# Mutational analysis of a minibinder against a DUF3168 protein

The target is a DUF3168 domain-containing protein from Mycolicibacterium.

Target sequence: MTVVAPDVEELAKGCTADALAGQGLSWPVKDRTPDPRPARFVKLIVTGGRKGNLRIAQYLVTARVHTPLGEAAECGRVAREIAGALEWASETDSPVARTNVESCARLDDPDLKETAVYQVVVSWLIAIPV

Starting binder sequence: HSVPERLLELLSKDLDEEDYDELIELMRELAEEVKEKGNENLYEFIIESIEFLKNDAQDDRDWKKMIRIVLRNWARANGGGSASILRRLNQ

Predicted structure:
């Protein structure tokens, strides 16, 4: 029997996209910066988990919310909404057994002078029979 | 009373010390049923879930969430008769 890692990234992208939709937003949620780069988007990366213990494993969901610099207040608000949605996943019908919000903070990139960036980091304990 | 139905009943109440012991025994019974039906992957998952409950779970919320996850995966794997369990889980 071959054990395959669960697609936690798709789960996290869906959760994030649903949070945005709940705010009336359709910002892209991608695992890399789109080309051409949109003014408003979320870059989402999932790390953690290992083959040897994939059924019940810890993952780290990192979401970077991007807006124009003049919209930094909205960037922060949306980041907090995403953090809340990622945290709430453990209360929904999902394989997310436990969550912790590790950070939700401004993370300006000096190479992106006209962009506001907030970084959300949430740990997910995932339980899936793989 | 079936094992899944009793597990659902316990999810709806405040859990006391005897309830935790009962939950572990019910989870073991569910694992054995699954193993007898040849689903080794789900069996191993339930066993790992029992170890999580005994070693890592911190409160009723952790217990109830893990048991809901197990029941949902059990219901998806077993088919017939499980529709009522899935419906109750979605409530």
């Amino acid at each position: 029997m071959t054990v395959v890692a669960p697609d936690v990234e798709e789960l996290a992208k869906g959760c994030t996209a649903d949070a945005l939709a709940g705010q009336g937003l359709s910002w892209p949620v991608k695992d890399r910066t789109p080309d051409p780069r949109p003014a408003r988007f979320v870059k989402l990366i999932v790390t953690g988990g290992r083959k040897g213990n994939l059924r019940i494993a810890q993952y780290l969901v990192t979401a970077r919310v991007h807006t124009p610099l003049g919209e930094a207040a909205e960037c922060g608000r949306v980041a907090r909404e995403i953090a809340g949605a990622l945290e709430w996943a453990s209360e929904t019908d999902s394989p997310v057994a436990r969550t912790n919000v590790e950070s939700c903070a401004r993370l300006d990139d000096p190479d992106l002078k006209e962009t506001a960036v907030y970084q959300v980091v949430v740990s997910w304990l995932i339980a899936i029979p793989v | 009373h079936s094992v899944p139905e009793r597990l659902l009943e316990l999810l709806s109440k405040d859990l006391d010390e005897e309830d935790y012991d009962e939950l572990i025994e019910l989870m073991r019974e569910l694992a054995e049923e699954v193993k007898e039906k040849g689903n080794e992957n789900l069996y191993e998952f339930i066993i790992e879930s029992i170890e999580f409950l005994k070693n890592d779970a911190q409160d009723d919320r952790d217990w109830k969430k893990m048991i809901r996850i197990v029941l949902r995966n059990w219901a998806r794997a077993n088919g017939g008769g499980s529709a009522s369990i899935l419906r109750r889980l979605n409530q």

All structures and outcomes described here come from computation, not from measurement.

## 1. Asparagine 41 to threonine

In the binder's third helix, Asn41 rests against target Met1 and hydrogen bonds to target Arg55 and the backbone of Pro129 and Val130. The mutation is predicted to weaken binding relative to the starting design, which remains the current lead. Thr41 touches Pro129 and Val130 but makes no hydrogen bonds to the target, probably because its hydroxyl lacks the amide's reach.

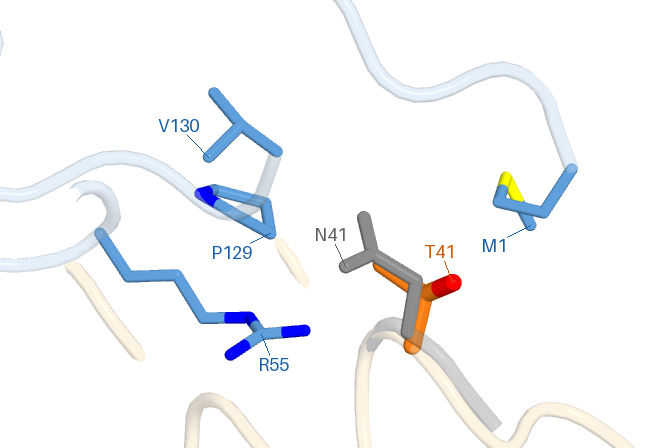
Asparagine 41 to threonine, with the old side chain in gray, the new in orange, and target Met1, Arg55, Pro129 and Val130 in blue. Only one of the repeated predictions is pictured each time, with dashes for its possible hydrogen bonds; the text counts only contacts that most of the models share.

## 2. Arginine 61 to asparagine

Arg61, in the binder's fourth helix, forms a salt bridge with target Glu91 and hydrogen bonds to target Ser90 and the Ala97 backbone. The result is a large predicted loss. The variant cannot be placed reliably on the target, plausibly because a short, neutral side chain cannot span these partners.

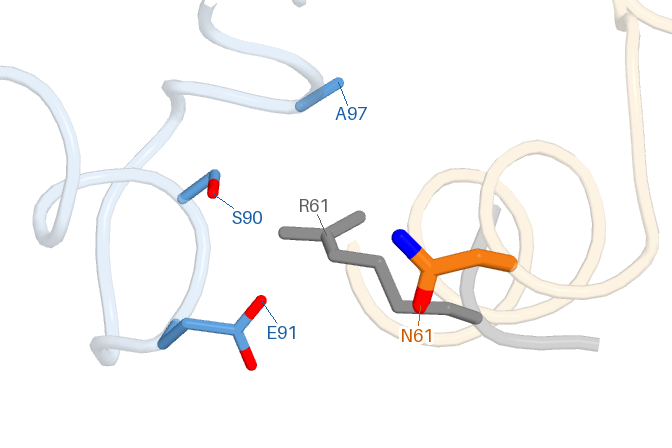
Arginine 61 to asparagine, beside target Ser90, Glu91 and Ala97.

## 3. Phenylalanine 45 to histidine and asparagine 73 to tyrosine

Binder Phe45 lies against target Arg55, Ala127, Ile128 and Pro129, and binder Asn73 also meets Pro129. Together the mutations are predicted to weaken binding greatly, and no dependable complex emerges. Polar histidine may suit this mostly nonpolar patch poorly, although this step cannot separate the two effects.

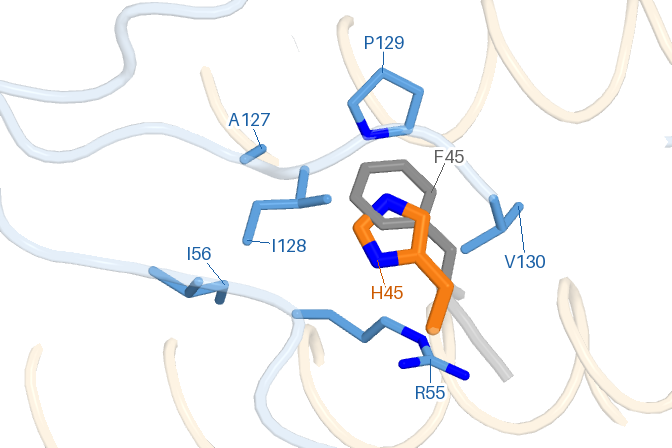
Phenylalanine 45 to histidine, near target Arg55, Ile56 and Ala127 through Val130.

## 4. Asparagine 73 to tyrosine

Binder Asn73, in the fourth helix, touches only target Pro129. Mutating it alone gives a predicted gain, and the variant becomes the current lead. Tyr73 covers target Ile128 as well as Pro129, and this broader packing may outweigh a lost hydrogen bond between binder Arg61 and target Ala97. The result implicates His45 in the loss at step 3.

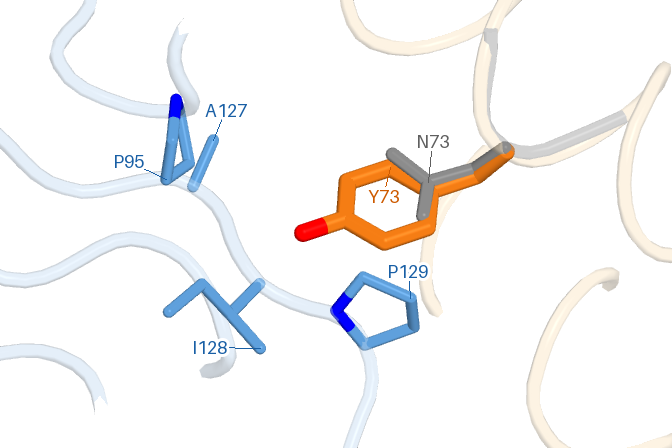
Asparagine 73 to tyrosine, with target Pro95, Ala127, Ile128 and Pro129.

## 5. Asparagine 41 to threonine and aspartate 62 to lysine

Binder Asn41 hydrogen bonds to target Arg55 and the Val130 backbone, while binder Asp62 forms a salt bridge with target Arg98. A large predicted loss follows, leaving the binder's position uncertain. Lysine would face Arg98 with a like charge, which probably adds to the cost of threonine seen in step 1.

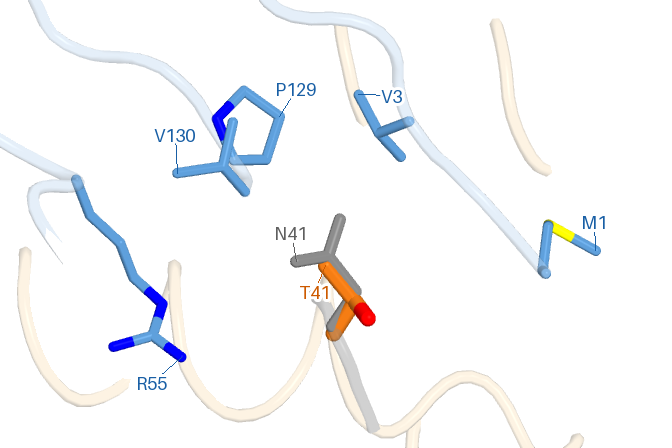
Asparagine 41 to threonine, near target Met1, Val3, Arg55, Pro129 and Val130.

## 6. Glutamate 44 to leucine and glutamate 48 to tyrosine

These glutamates, a turn apart on the binder's third helix, both form salt bridges with target Arg55. Glu48 also hydrogen bonds to its backbone and touches target Leu54. Binding is predicted to weaken sharply, and no reliable arrangement is found. Removing both carboxylates likely leaves Arg55 without a countercharge.

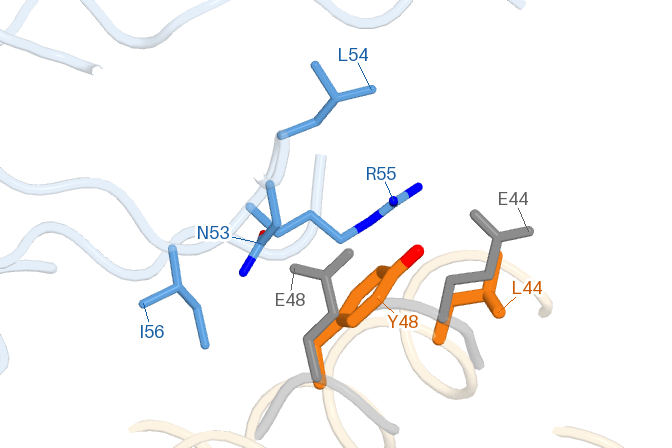
Glutamate 44 to leucine and glutamate 48 to tyrosine, beside target Asn53 through Ile56.

## 7. Tyrosine 73 to isoleucine

Binder Tyr73 sits against target Ile128 and Pro129. Its replacement brings a large predicted loss, with no trustworthy placement of the binder. Hydrophobicity alone appears insufficient here, and a side chain that branches next to the backbone may fit less well than a flat ring.

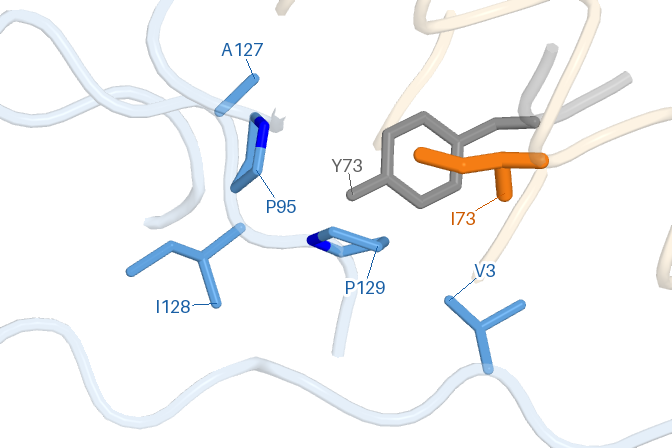
Tyrosine 73 to isoleucine, with target Val3, Pro95 and Ala127 through Pro129.

## 8. Glutamate 44 to leucine and asparagine 90 to glycine

Binder Glu44 pairs with target Arg55, whereas Asn90, in the binder's fifth helix, only grazes target Asp93. The pair is predicted to strengthen binding, and both mutations are carried forward. Leu44 still leans on Arg55, without the salt bridge, and Gly90 makes no lasting contact. These contacts do not explain the gain, but they suggest that the loss in step 6 depends on mutating Glu48.

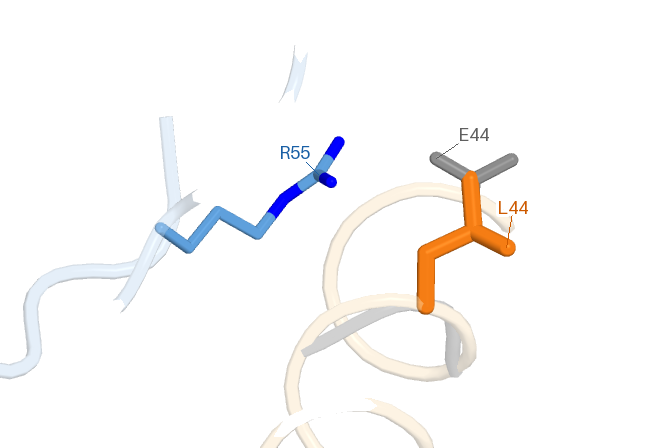
Glutamate 44 to leucine, next to target Arg55.

## 9. Tyrosine 73 to serine and glutamine 91 to phenylalanine

Binder Tyr73 covers target Ile128 and Pro129, and the binder's last residue, Gln91, brushes target Asp93. This step produces a large predicted loss. Ser73 retains only Pro129, while Phe91 settles against Asp93. Removing the tyrosine ring is a likely cause, though a nonpolar ring beside aspartate may also be unfavorable.

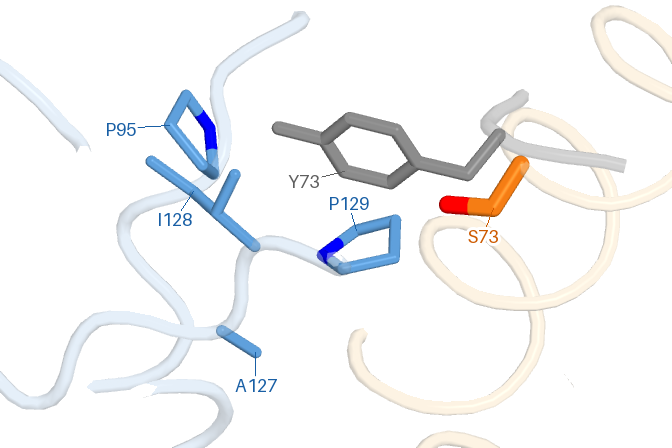
Tyrosine 73 to serine, near target Pro95, Ala127, Ile128 and Pro129.

## 10. Asparagine 41 to threonine and glutamine 91 to arginine

Binder Asn41 hydrogen bonds to target Arg55 and touches Val130, while binder Gln91 has marginal contact with target Asp93. The outcome is a predicted loss. Thr41 again trades hydrogen bonding for packing against target Pro129 and Val130, and Arg91 finds no stable partner. The resemblance to step 1 suggests that threonine contributes.

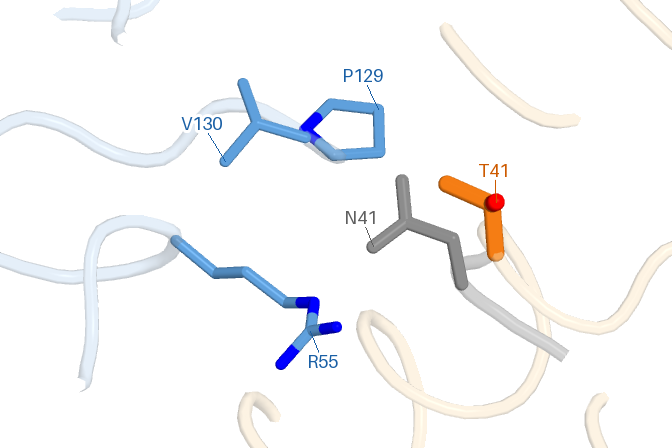
Asparagine 41 to threonine, with target Arg55, Pro129 and Val130.

## 11. Glutamine 58 to tryptophan and arginine 61 to asparagine

Gln58, in a binder loop, just reaches target Arg98, and binder Arg61 engages target Ser90, Glu91 and Ala97. The mutations are predicted to weaken binding substantially. Trp58 lies against Arg98, but Asn61 has no steady partner and binder Asp56 loses its salt bridge to Arg98. Given step 2, removing Arg61 could account for much of the loss.

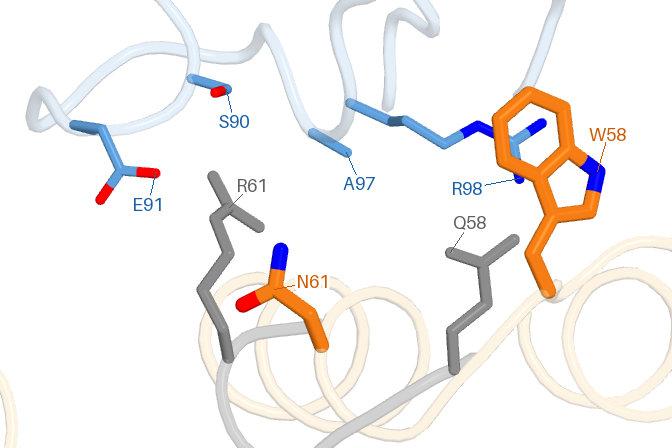
Glutamine 58 to tryptophan and arginine 61 to asparagine, beside target Ser90, Glu91, Ala97 and Arg98.

## 12. Arginine 61 to tryptophan and aspartate 62 to valine

Binder Arg61 and Asp62 form salt bridges with target Glu91 and Arg98, respectively. Replacing both causes a large predicted loss. Trp61 rests on Glu91 without arginine's hydrogen bonds, and Val62 hardly reaches Arg98. Nonpolar bulk seems a poor substitute for complementary charge on this surface.

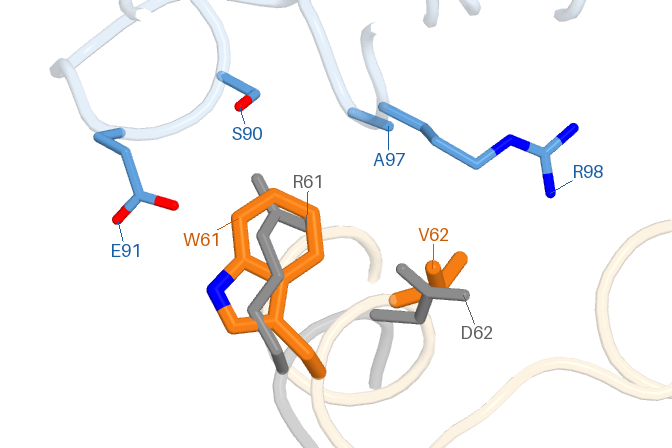
Arginine 61 to tryptophan and aspartate 62 to valine, with target Ser90, Glu91, Ala97 and Arg98.

## 13. Phenylalanine 45 to leucine

Binder Phe45 contacts target Arg55 and Ala127 through Pro129. Predicted binding is essentially unchanged, so the current lead keeps phenylalanine. Leu45 gives up target Ile128 but picks up Ile56, suggesting that a sizable hydrophobic side chain serves here without being aromatic.

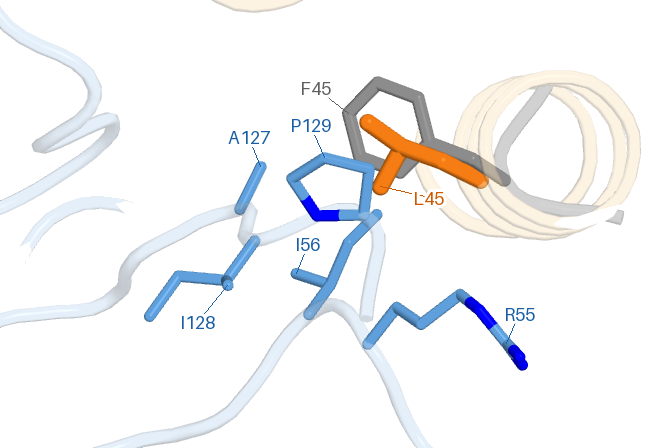
Phenylalanine 45 to leucine, among target Arg55, Ile56 and Ala127 through Pro129.

## 14. Glutamine 58 to arginine and aspartate 62 to glutamate

Binder Gln58 skims target Arg98, with which binder Asp62 forms a salt bridge. The combination yields a predicted gain and becomes the current lead. Glu62 keeps the bridge, Arg58 lies against Arg98 despite their like charges, and binder Asp56 adds a backbone hydrogen bond to Arg98. The longer glutamate may improve the pairing and help offset the repulsion, but neither mutation is tested alone.

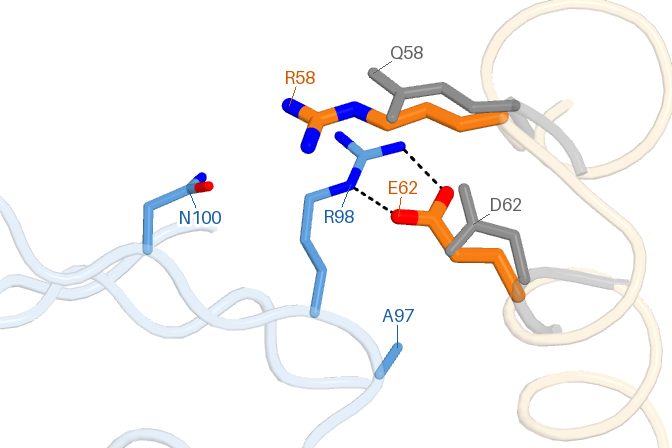
Glutamine 58 to arginine and aspartate 62 to glutamate, near target Ala97, Arg98 and Asn100.

## 15. Arginine 76 to glutamine and glycine 90 to asparagine

Neither binder Arg76 nor Gly90 contacts the target consistently. Predicted binding stays about level, and the mutations are not retained. Gln76 touches target Val3 and hydrogen bonds to the Val4 backbone, while Asn90 grazes target Asp93. Extra contacts near the target's N terminus appear to add little.

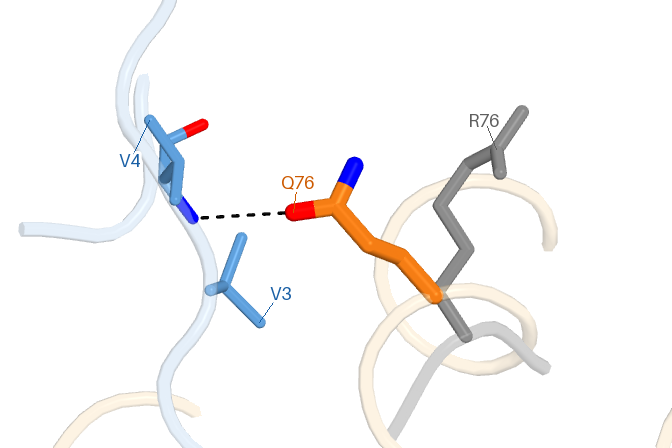
Arginine 76 to glutamine, beside target Val3 and Val4.

## 16. Lysine 65 to tyrosine and tyrosine 73 to valine

Binder Lys65 lies against target Ser90 and Ala97 and hydrogen bonds to the backbone of Thr92 and Ser94. Binder Tyr73 touches target Pro129. The change is predicted to weaken binding greatly, and the modelled complex is unreliable. Tyrosine probably cannot reproduce lysine's bonds to the target loop, while valine branches like the isoleucine of step 7, so either could contribute.

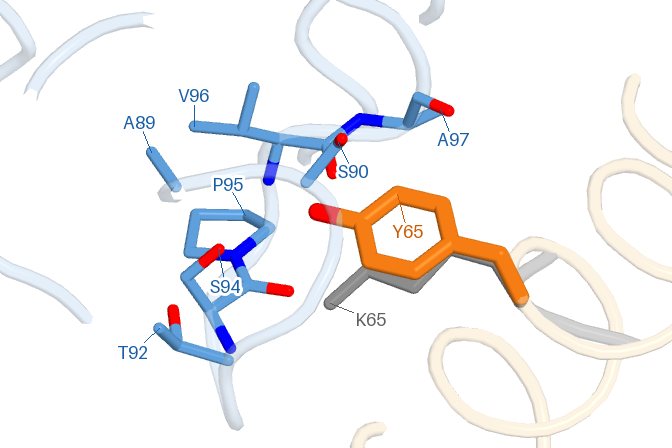
Lysine 65 to tyrosine, overlaid on the earlier design's pose, with target Ser90, Thr92, Ser94 and Ala97.

## 17. Phenylalanine 45 to alanine and isoleucine 47 to leucine

Binder Phe45 spans target Arg55 and Ala127 through Pro129, whereas binder Ile47 has no persistent target contact. A large predicted loss results. Ala45 reaches only Arg55 and Pro129, and Leu47 stays off the interface. An underfilled hydrophobic patch is the likeliest explanation, though an effect of Leu47 is not excluded.

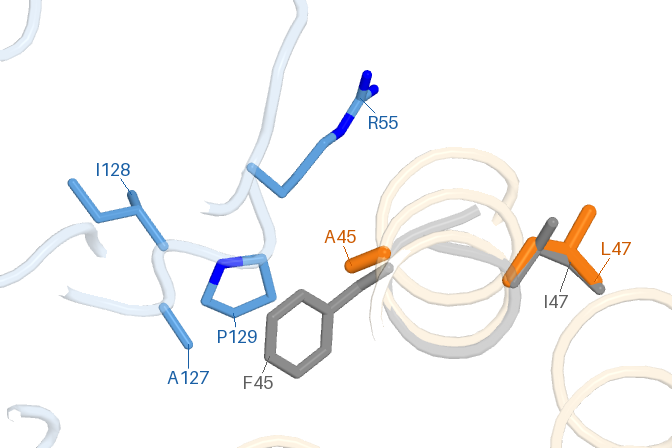
Phenylalanine 45 to alanine and isoleucine 47 to leucine, with target Arg55 and Ala127 through Pro129.

## 18. Glutamate 62 to asparagine and lysine 65 to phenylalanine

Binder Glu62 pairs with target Arg98, and binder Lys65 hydrogen bonds to the backbone of target Thr92 and Ser94. Binding is predicted to weaken severely, with no convincing docked structure. Asparagine lacks the charge for a salt bridge and phenylalanine's ring cannot replace those hydrogen bonds, so both mutations may matter.

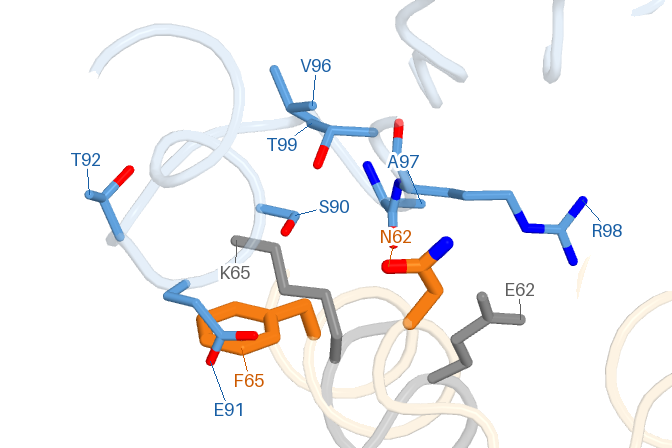
Glutamate 62 to asparagine and lysine 65 to phenylalanine, overlaid on the earlier design's pose, near target Ser90, Thr92, Ala97 and Arg98.

## Final design and target preferences

The best design is the lead from step 14, a large predicted gain over the start. It carries glutamate 44 to leucine, glutamine 58 to arginine, aspartate 62 to glutamate, asparagine 73 to tyrosine and asparagine 90 to glycine.

Final binder sequence: HSVPERLLELLSKDLDEEDYDELIELMRELAEEVKEKGNENLYLFIIESIEFLKNDARDDREWKKMIRIVLRYWARANGGGSASILRRLGQ

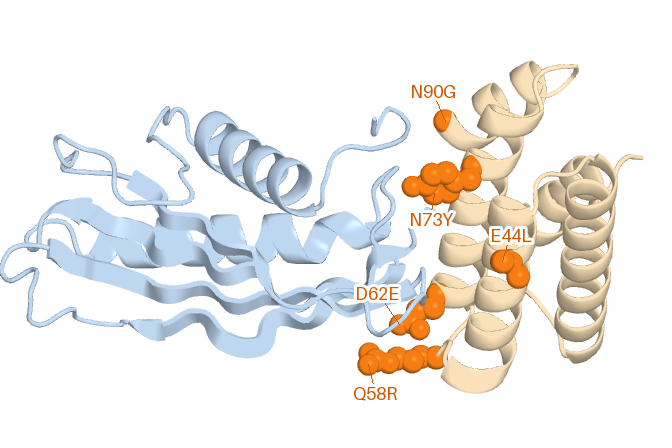
The final complex, with the target in pale blue, the binder in pale orange and side chains that differ from the start as orange spheres.

The predictions favor a hydrophobic patch flanked by polar contacts, presented mainly by the binder's third and fourth helices. Position 45 suits phenylalanine or leucine, and tyrosine is the best residue tried at position 73, both meeting target Pro129. Binder Phe52, Met66 and Ile69 together cover target Ile56, Pro95, Ala97, Leu125 and Ala127, and binder Arg72 pairs with target Asp93, although no step tests these positions.

Among polar contacts, the predictions favor binder Asn41 and Glu48 around target Arg55, binder Arg61 at target Ser90 and Glu91, an acidic residue at binder position 62 opposite target Arg98, and binder Lys65 against the backbone of target Thr92 and Ser94. The evidence for positions 48, 62 and 65 comes only from paired mutations. The predictions disfavor threonine at binder position 41, small or polar side chains at 45, isoleucine, valine or serine at 73, and any of the tested replacements that remove or reverse the charge at 48, 61, 62 or 65.